# A nanobody against UPF0250 protein A3750_11780

The surface covered by this binder combines an N-terminal loop, parts of the strands and one side of a helix. It belongs to UPF0250 protein A3750_11780 from an unclassified Oleiphilus, and the binder is a 118-residue nanobody. All structures here are models, and all binding outcomes are predictions drawn from them.

Target sequence: MADVPELEFPCHYPIKVICSNAPEVGEVVGAIVSEHAPGFDRDSIVAQESKNGNFVSLRISFQATDREQLDAMHKAITSVSHVKMVI

Starting nanobody: EVQLVESGGGLVQPGGSLRLSCAASDYTFGINVMGWYRQAPGKGREFVAAIYGNGHTKYADSVKGRFTISRDNSKNTVYLQMNSLRAEDTAVYYCAAALGFYKEYDYWGQGTQVTVSS

Backbone model:
Amino acid sequence: MADVPELEFPCHYPIKVICSNAPEVGEVVGAIVSEHAPGFDRDSIVAQESKNGNFVSLRISFQATDREQLDAMHKAITSVSHVKMVI
Amino acid sequence: EVQLVESGGGLVQPGGSLRLSCAASDYTFGINVMGWYRQAPGKGREFVAAIYGNGHTKYADSVKGRFTISRDNSKNTVYLQMNSLRAEDTAVYYCAAALGFYKEYDYWGQGTQVTVSS
Repeated sequence: MADVPELEFPCHYPIKVICSNAPEVGEVVGAIVSEHAPGFDRDSIVAQESKNGNFVSLRISFQATDREQLDAMHKAITSVSHVKMVI
Repeated sequence: EVQLVESGGGLVQPGGSLRLSCAASDYTFGINVMGWYRQAPGKGREFVAAIYGNGHTKYADSVKGRFTISRDNSKNTVYLQMNSLRAEDTAVYYCAAALGFYKEYDYWGQGTQVTVSS
């Protein structure tokens, strides 16, 4: 069975979270990242609204430590109701 | 549901080049890892190349320096540029995608045939 080749950890991992523009979405996503990424500074998140204000992108960089951490974080973030995409 | 559609396969002479494309149909899902695998007749499926969401790439030793994987996130498409093709590169090439970082890919394409022959 073909397996996904393993990233070398630890590594720098930038993600972009695309959300509908709701007042608490940034804090919810930030709390999730803090829970899974040691040493993450929640004030480091860069938010940018879409031209019409309907969406916000959250640029987040964290230290990836292992595959399980990445998978758990991804599942938690994508479960947030206003989150549309993680890229 | 993500569907992966490969294209760009064909017949080419040794030393030639091909560019494979793999388009994902549902761009509303993030795809964290995309890769290319190949299977020659009578052989097991062999890793070729992978690209991760952070931009890192990995290659099988047999293709390093000849093949380049790249990704266009705006089109949800991964490419495999294959240069200096050899007869041993003849295989069905499969695109694969993982939404997470488990050991297994979530989606596979149907494959595209690459034949390197004089």

Numbering runs sequentially along each chain, without an antibody scheme. All mutations were in the binder's complementarity-determining regions (CDRs), and each mutant was built from and compared with the running best. The starting design had no reliable placement on the target.

## 1. A98V

Enlarging this CDR3 alanine to valine was computed to be unfavorable. Neither version had a dependable pose, so contacts could not explain why.

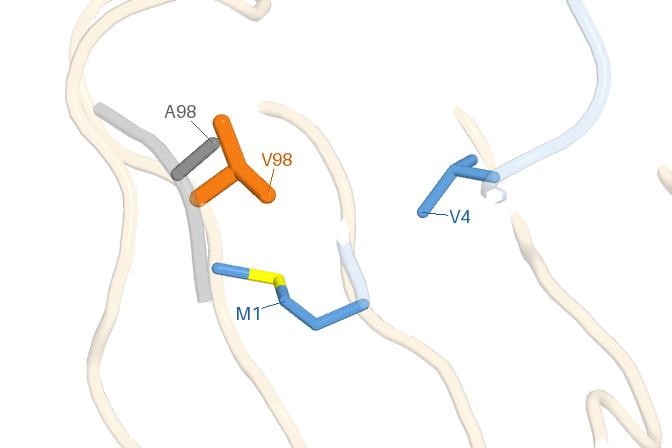
A98V near target M1 and V4, with the old side chain gray, the new one orange and target residues blue. Dashes in these pictures mark polar contacts in a single prediction; the description keeps to bonds found in a majority of the models.

## 2. F29L

F29L in CDR1 was predicted to be neutral. Trading an aromatic ring for an aliphatic side chain left the binder's placement uncertain, and the mutation was not kept.

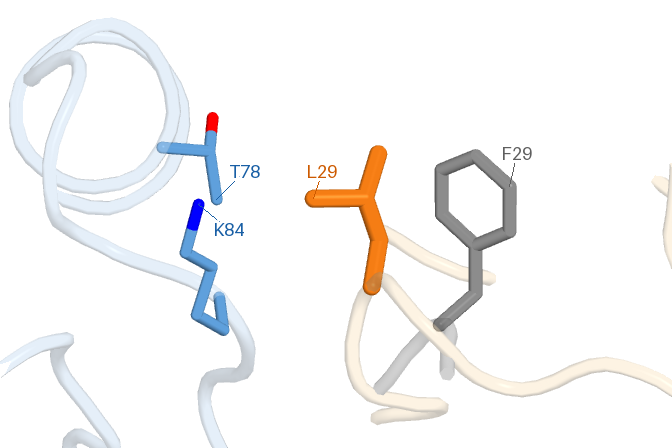
F29L with target T78 and K84.

## 3. Y52N

The calculation disfavored Y52N, which put a small polar amide in place of a CDR2 ring. The complex remained too uncertain to identify a lost interaction.

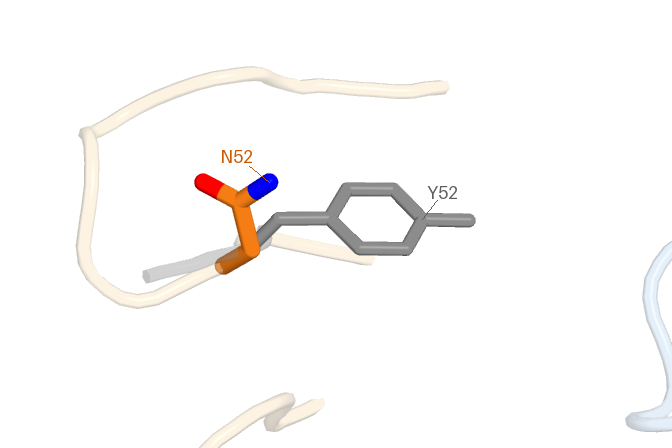
Y52N, with the old binder laid onto the new pose and no target residue close enough to draw.

## 4. V33L and G53D

Combining V33L in CDR1 with G53D in CDR2 was predicted to be deleterious. One added bulk and the other charge, but their effects could not be separated, and no clear pose emerged.

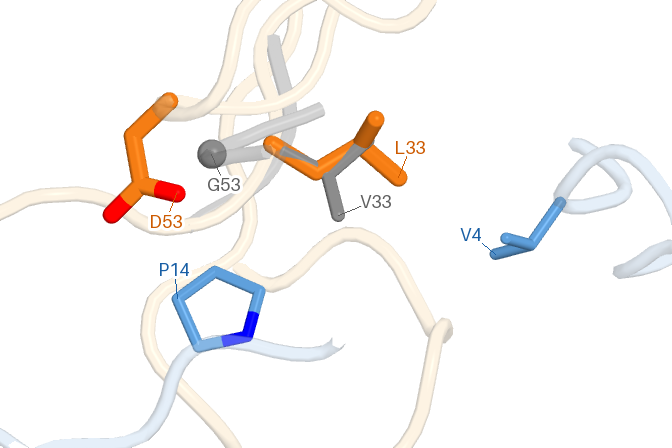
V33L and G53D near target V4 and P14, with the old binder laid onto the new pose.

## 5. A98I

A98I in CDR3 was computed to be unfavorable, again without a trustworthy pose. Valine and isoleucine both branch close to the backbone, so this position may have had little room for such shapes. The starting design remained the running best.

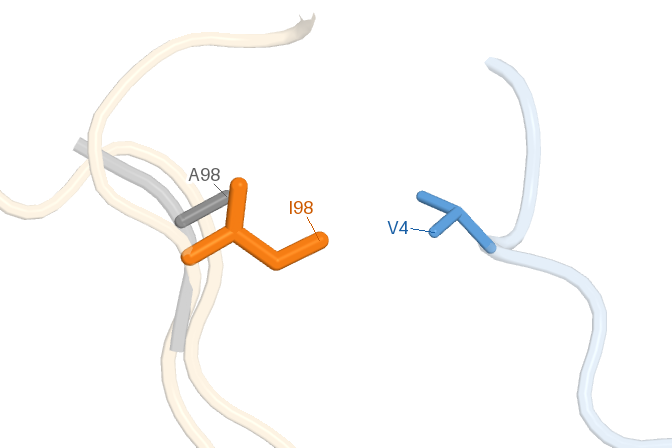
A98I beside target V4.

## 6. Y102S

With Y102S in CDR3, the modelled interface improved greatly, and this mutant became the running best. The binder now had a defined placement, in which S102 only grazed target V4, R67 and D71. Since serine made so little contact, the gain probably came from removing a ring that kept CDR3 from settling between the target's N-terminal loop and helix.

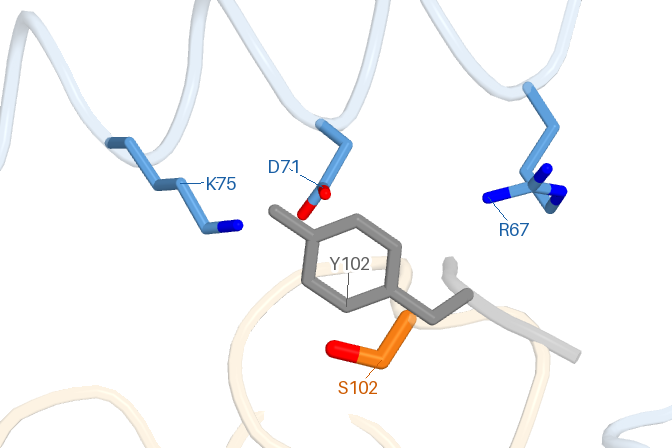
Y102S with target R67, D71 and K75.

## 7. Y52F

Y52F in CDR2 was disfavored by the calculation and was not kept. Tyrosine had rested against target L7 and hydrogen-bonded to the backbone of target P5. Phenylalanine touched both residues but lacked the hydroxyl for that bond.

Elsewhere, binder F29 and N32 lost contact with target V83 and H74, respectively, and the backbone of binder F101 lost a hydrogen bond to target D71. The cost may therefore have included a wider shift of the binder.

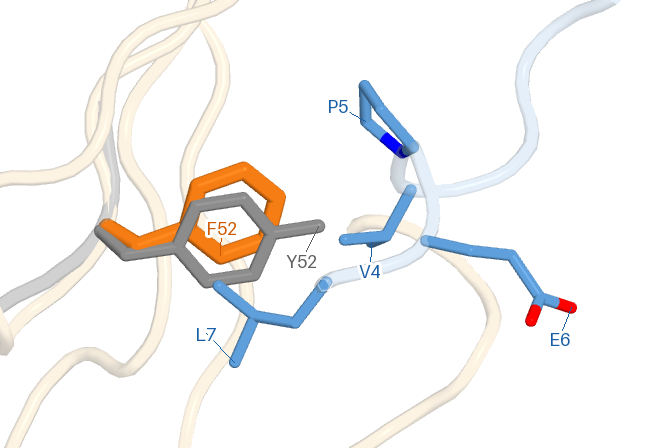
Y52F with target V4, P5, E6 and L7, with the old binder laid onto the new pose.

## 8. V33A and Y52F

Pairing V33A in CDR1 with Y52F was predicted to be beneficial. Binder V33 had leaned on target V4, which alanine scarcely reached. F52 gave up the tyrosine's hydrogen bond but now lay against V4 as well as target P5 and L7.

The backbone of binder G53 gained a hydrogen bond to target Y13, while binder N54 switched its bond from Y13 to the backbone of target H12. Binder K58 reached target E6, although the F29 and N32 contacts were again lost.

Because Y52F alone had been disfavored, V33A made the difference in this background, plausibly by clearing room for the ring beside V4. V33A was not tested alone. Both mutations entered the running best.

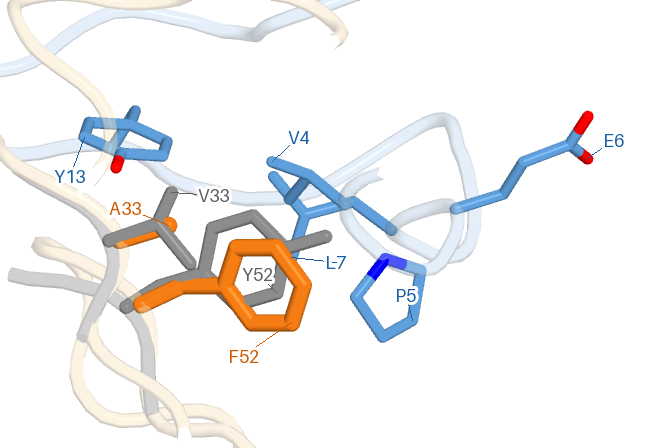
V33A and Y52F with target V4, P5, L7 and Y13, with the old binder laid onto the new pose.

## 9. F52L and N54G

The modelled interface deteriorated when F52L and N54G were combined in CDR2. Leucine kept target P5 and L7 but no longer reached V4. Asparagine had lain against target Y13 and bonded to the H12 backbone, whereas glycine offered only a backbone hydrogen bond to Y13.

Binder H56 picked up contacts with target C11, H12 and Y13, but the G53 hydrogen bond and the contact between K58 and target E6 disappeared. Either mutation could have been responsible for the decline.

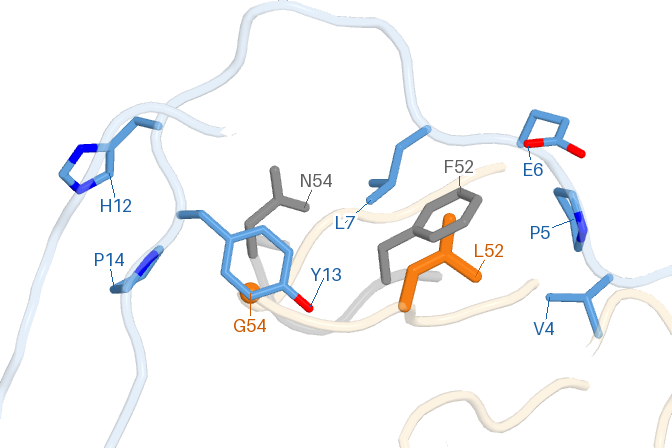
F52L and N54G with target V4, P5, L7, H12 and Y13.

## 10. F52V and N54L

F52V with N54L was computed to be strongly unfavorable. Of the target residues under the ring, valine retained only L7. Leucine, unable to hydrogen-bond through its side chain, left target H12 and Y13 for P14, I15 and I87.

Binder G53 lost its hydrogen bond, and K58 lost its salt bridge to target E8. New contacts, including binder H56 with target Y13, apparently could not compensate, though neither mutation was isolated.

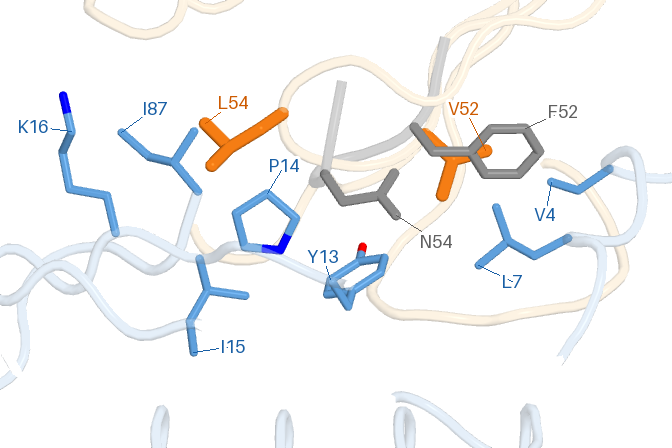
F52V and N54L with target L7, P14, I15 and I87, with the old binder laid onto the new pose.

## 11. F29S

The calculation disfavored F29S in CDR1. Phenylalanine had made no consistent target contact, while serine touched target M85, so contacts did not explain the result. Since leucine had been neutral in the starting design, a hydrophobic residue here may help support the loop itself.

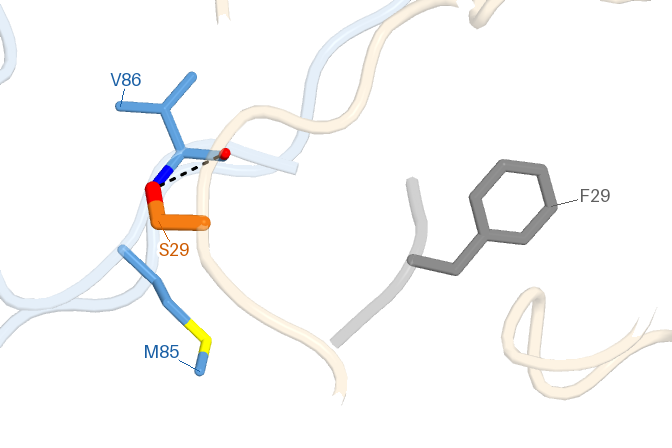
F29S with target M85 and V86, with the old binder laid onto the new pose.

## 12. N54D

N54D in CDR2 was predicted to be highly deleterious. Asparagine had engaged target Y13 and the H12 backbone, but with aspartate the whole binder lost its reliable placement. The two are similar in size, yet aspartate is charged and cannot donate a side-chain hydrogen bond. Like the glycine and leucine results, this was consistent with a need for a neutral donor here.

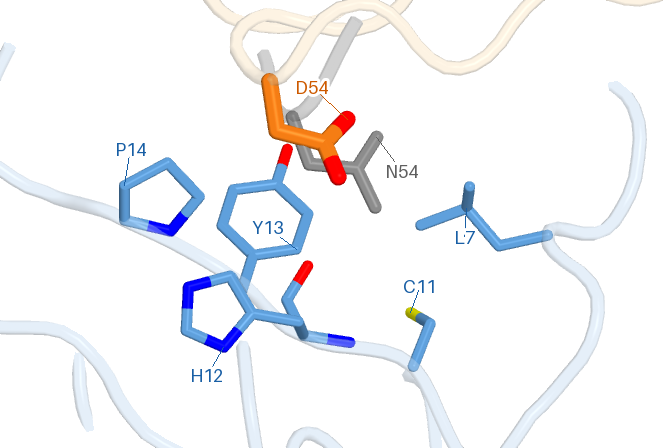
N54D with target C11, H12 and Y13, with the variant laid onto the earlier design's pose.

## 13. Y105L

Y105L in CDR3 made the modelled interface deteriorate sharply. Tyrosine had spanned target A2, D3 and V4, while leucine missed D3. Binder K58 also lost target E6, and even relief of the close approach between binder E104 and the like-charged target D3 did not offset the losses. A broad ring probably supported this extended stretch better.

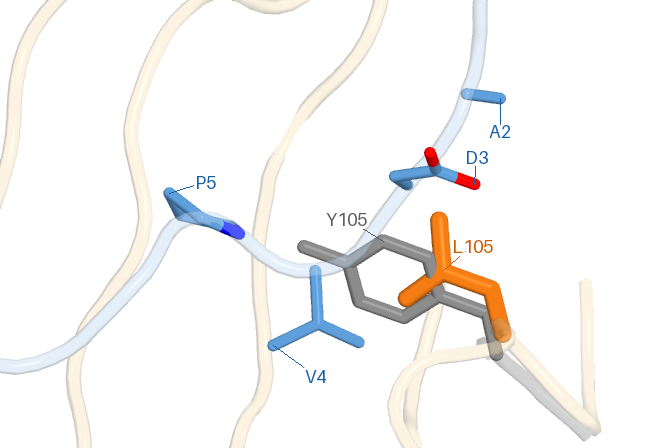
Y105L with target A2, D3, V4 and P5.

## 14. K103S

K103S in CDR3 was computed to be unfavorable. The backbone-to-backbone hydrogen bond with target V4 survived, but the side-chain contact with target R67 vanished, as did that of binder K58 with target E6. Although lysine and arginine are both positive, the lysine's long hydrocarbon stem may have supplied useful packing.

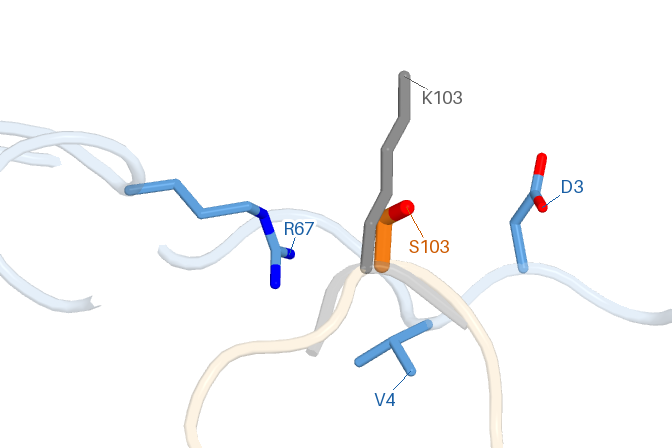
K103S with target D3, V4 and R67.

## 15. F101L

The calculation heavily disfavored F101L in CDR3. Phenylalanine had nestled among target Y13, L70, D71 and H74, with its backbone hydrogen-bonded to target R67. With leucine, no dependable complex was obtained. Hydrophobicity alone seemed insufficient, suggesting that the flat ring anchored the binder between strand and helix.

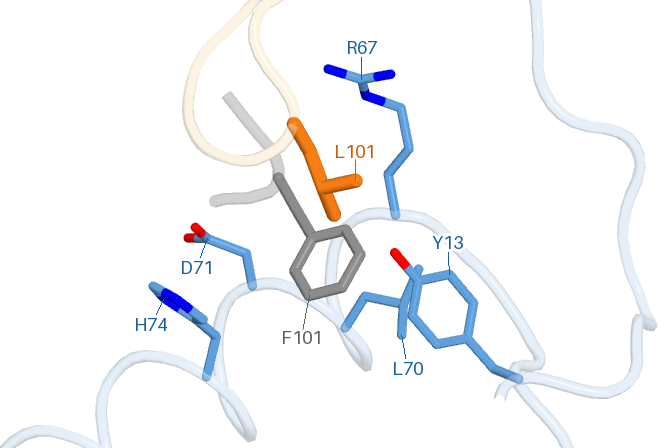
F101L with target Y13, R67, L70, D71 and H74.

## 16. H56Q

H56Q in CDR2 was predicted to be beneficial and was carried forward. Histidine had touched only target L7. Glutamine kept that contact, reached target E8 and hydrogen-bonded to its backbone, probably because a flexible amide could find a geometry that the ring could not. Binder K58 meanwhile shifted its packing from target E6 to P5.

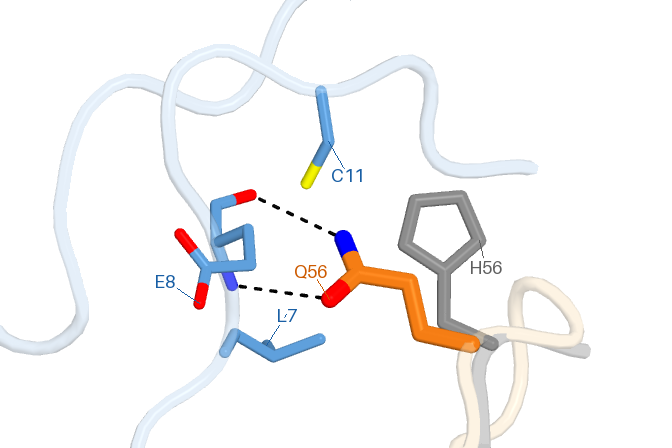
H56Q with target L7, E8 and C11.

## What this target wants from a binder

The best design carried V33A, Y52F, H56Q and Y102S. It was predicted to bind far better than the start, with moderate confidence in its modelled interface.

Final nanobody: EVQLVESGGGLVQPGGSLRLSCAASDYTFGINAMGWYRQAPGKGREFVAAIFGNGQTKYADSVKGRFTISRDNSKNTVYLQMNSLRAEDTAVYYCAAALGFSKEYDYWGQGTQVTVSS

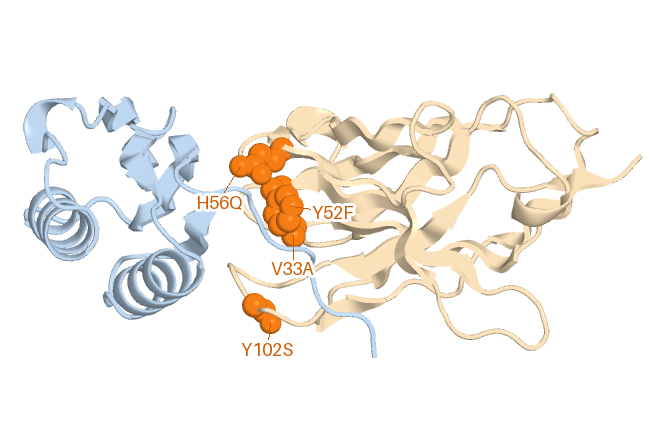
The final complex, with the target pale blue, the binder pale orange and side chains that differ from the start as orange spheres.

The predictions favor a binder that cradles the target's N-terminal loop while anchoring between strand and helix. In CDR3, that means aromatic F101 against target Y13, L70 and H74, aromatic Y105 along target D3 and V4, and long K103 beside target R67. In CDR2, they favor F52 over target V4, P5 and L7, with neutral amides at 54 and 56 bonding to the target backbone. Small residues at 102 and, alongside F52, at 33 appear to make room for this arrangement.

Other binder contacts were modelled but never tested by mutation. I31 lay against target Y13, I15, H74, V86 and I87, and K58 formed a salt bridge with target E8. Framework residues Y37, F47, A50 and W108 lined the target's N-terminus.

The predictions argue against leucine at 101 or 105, aspartate at 54, tyrosine at 102 and serine at 29 or 103. Smaller replacements at 52 were also disfavored, though only in double mutants or without a reliable pose, and the evidence against branched residues at 98 came only from poorly defined complexes.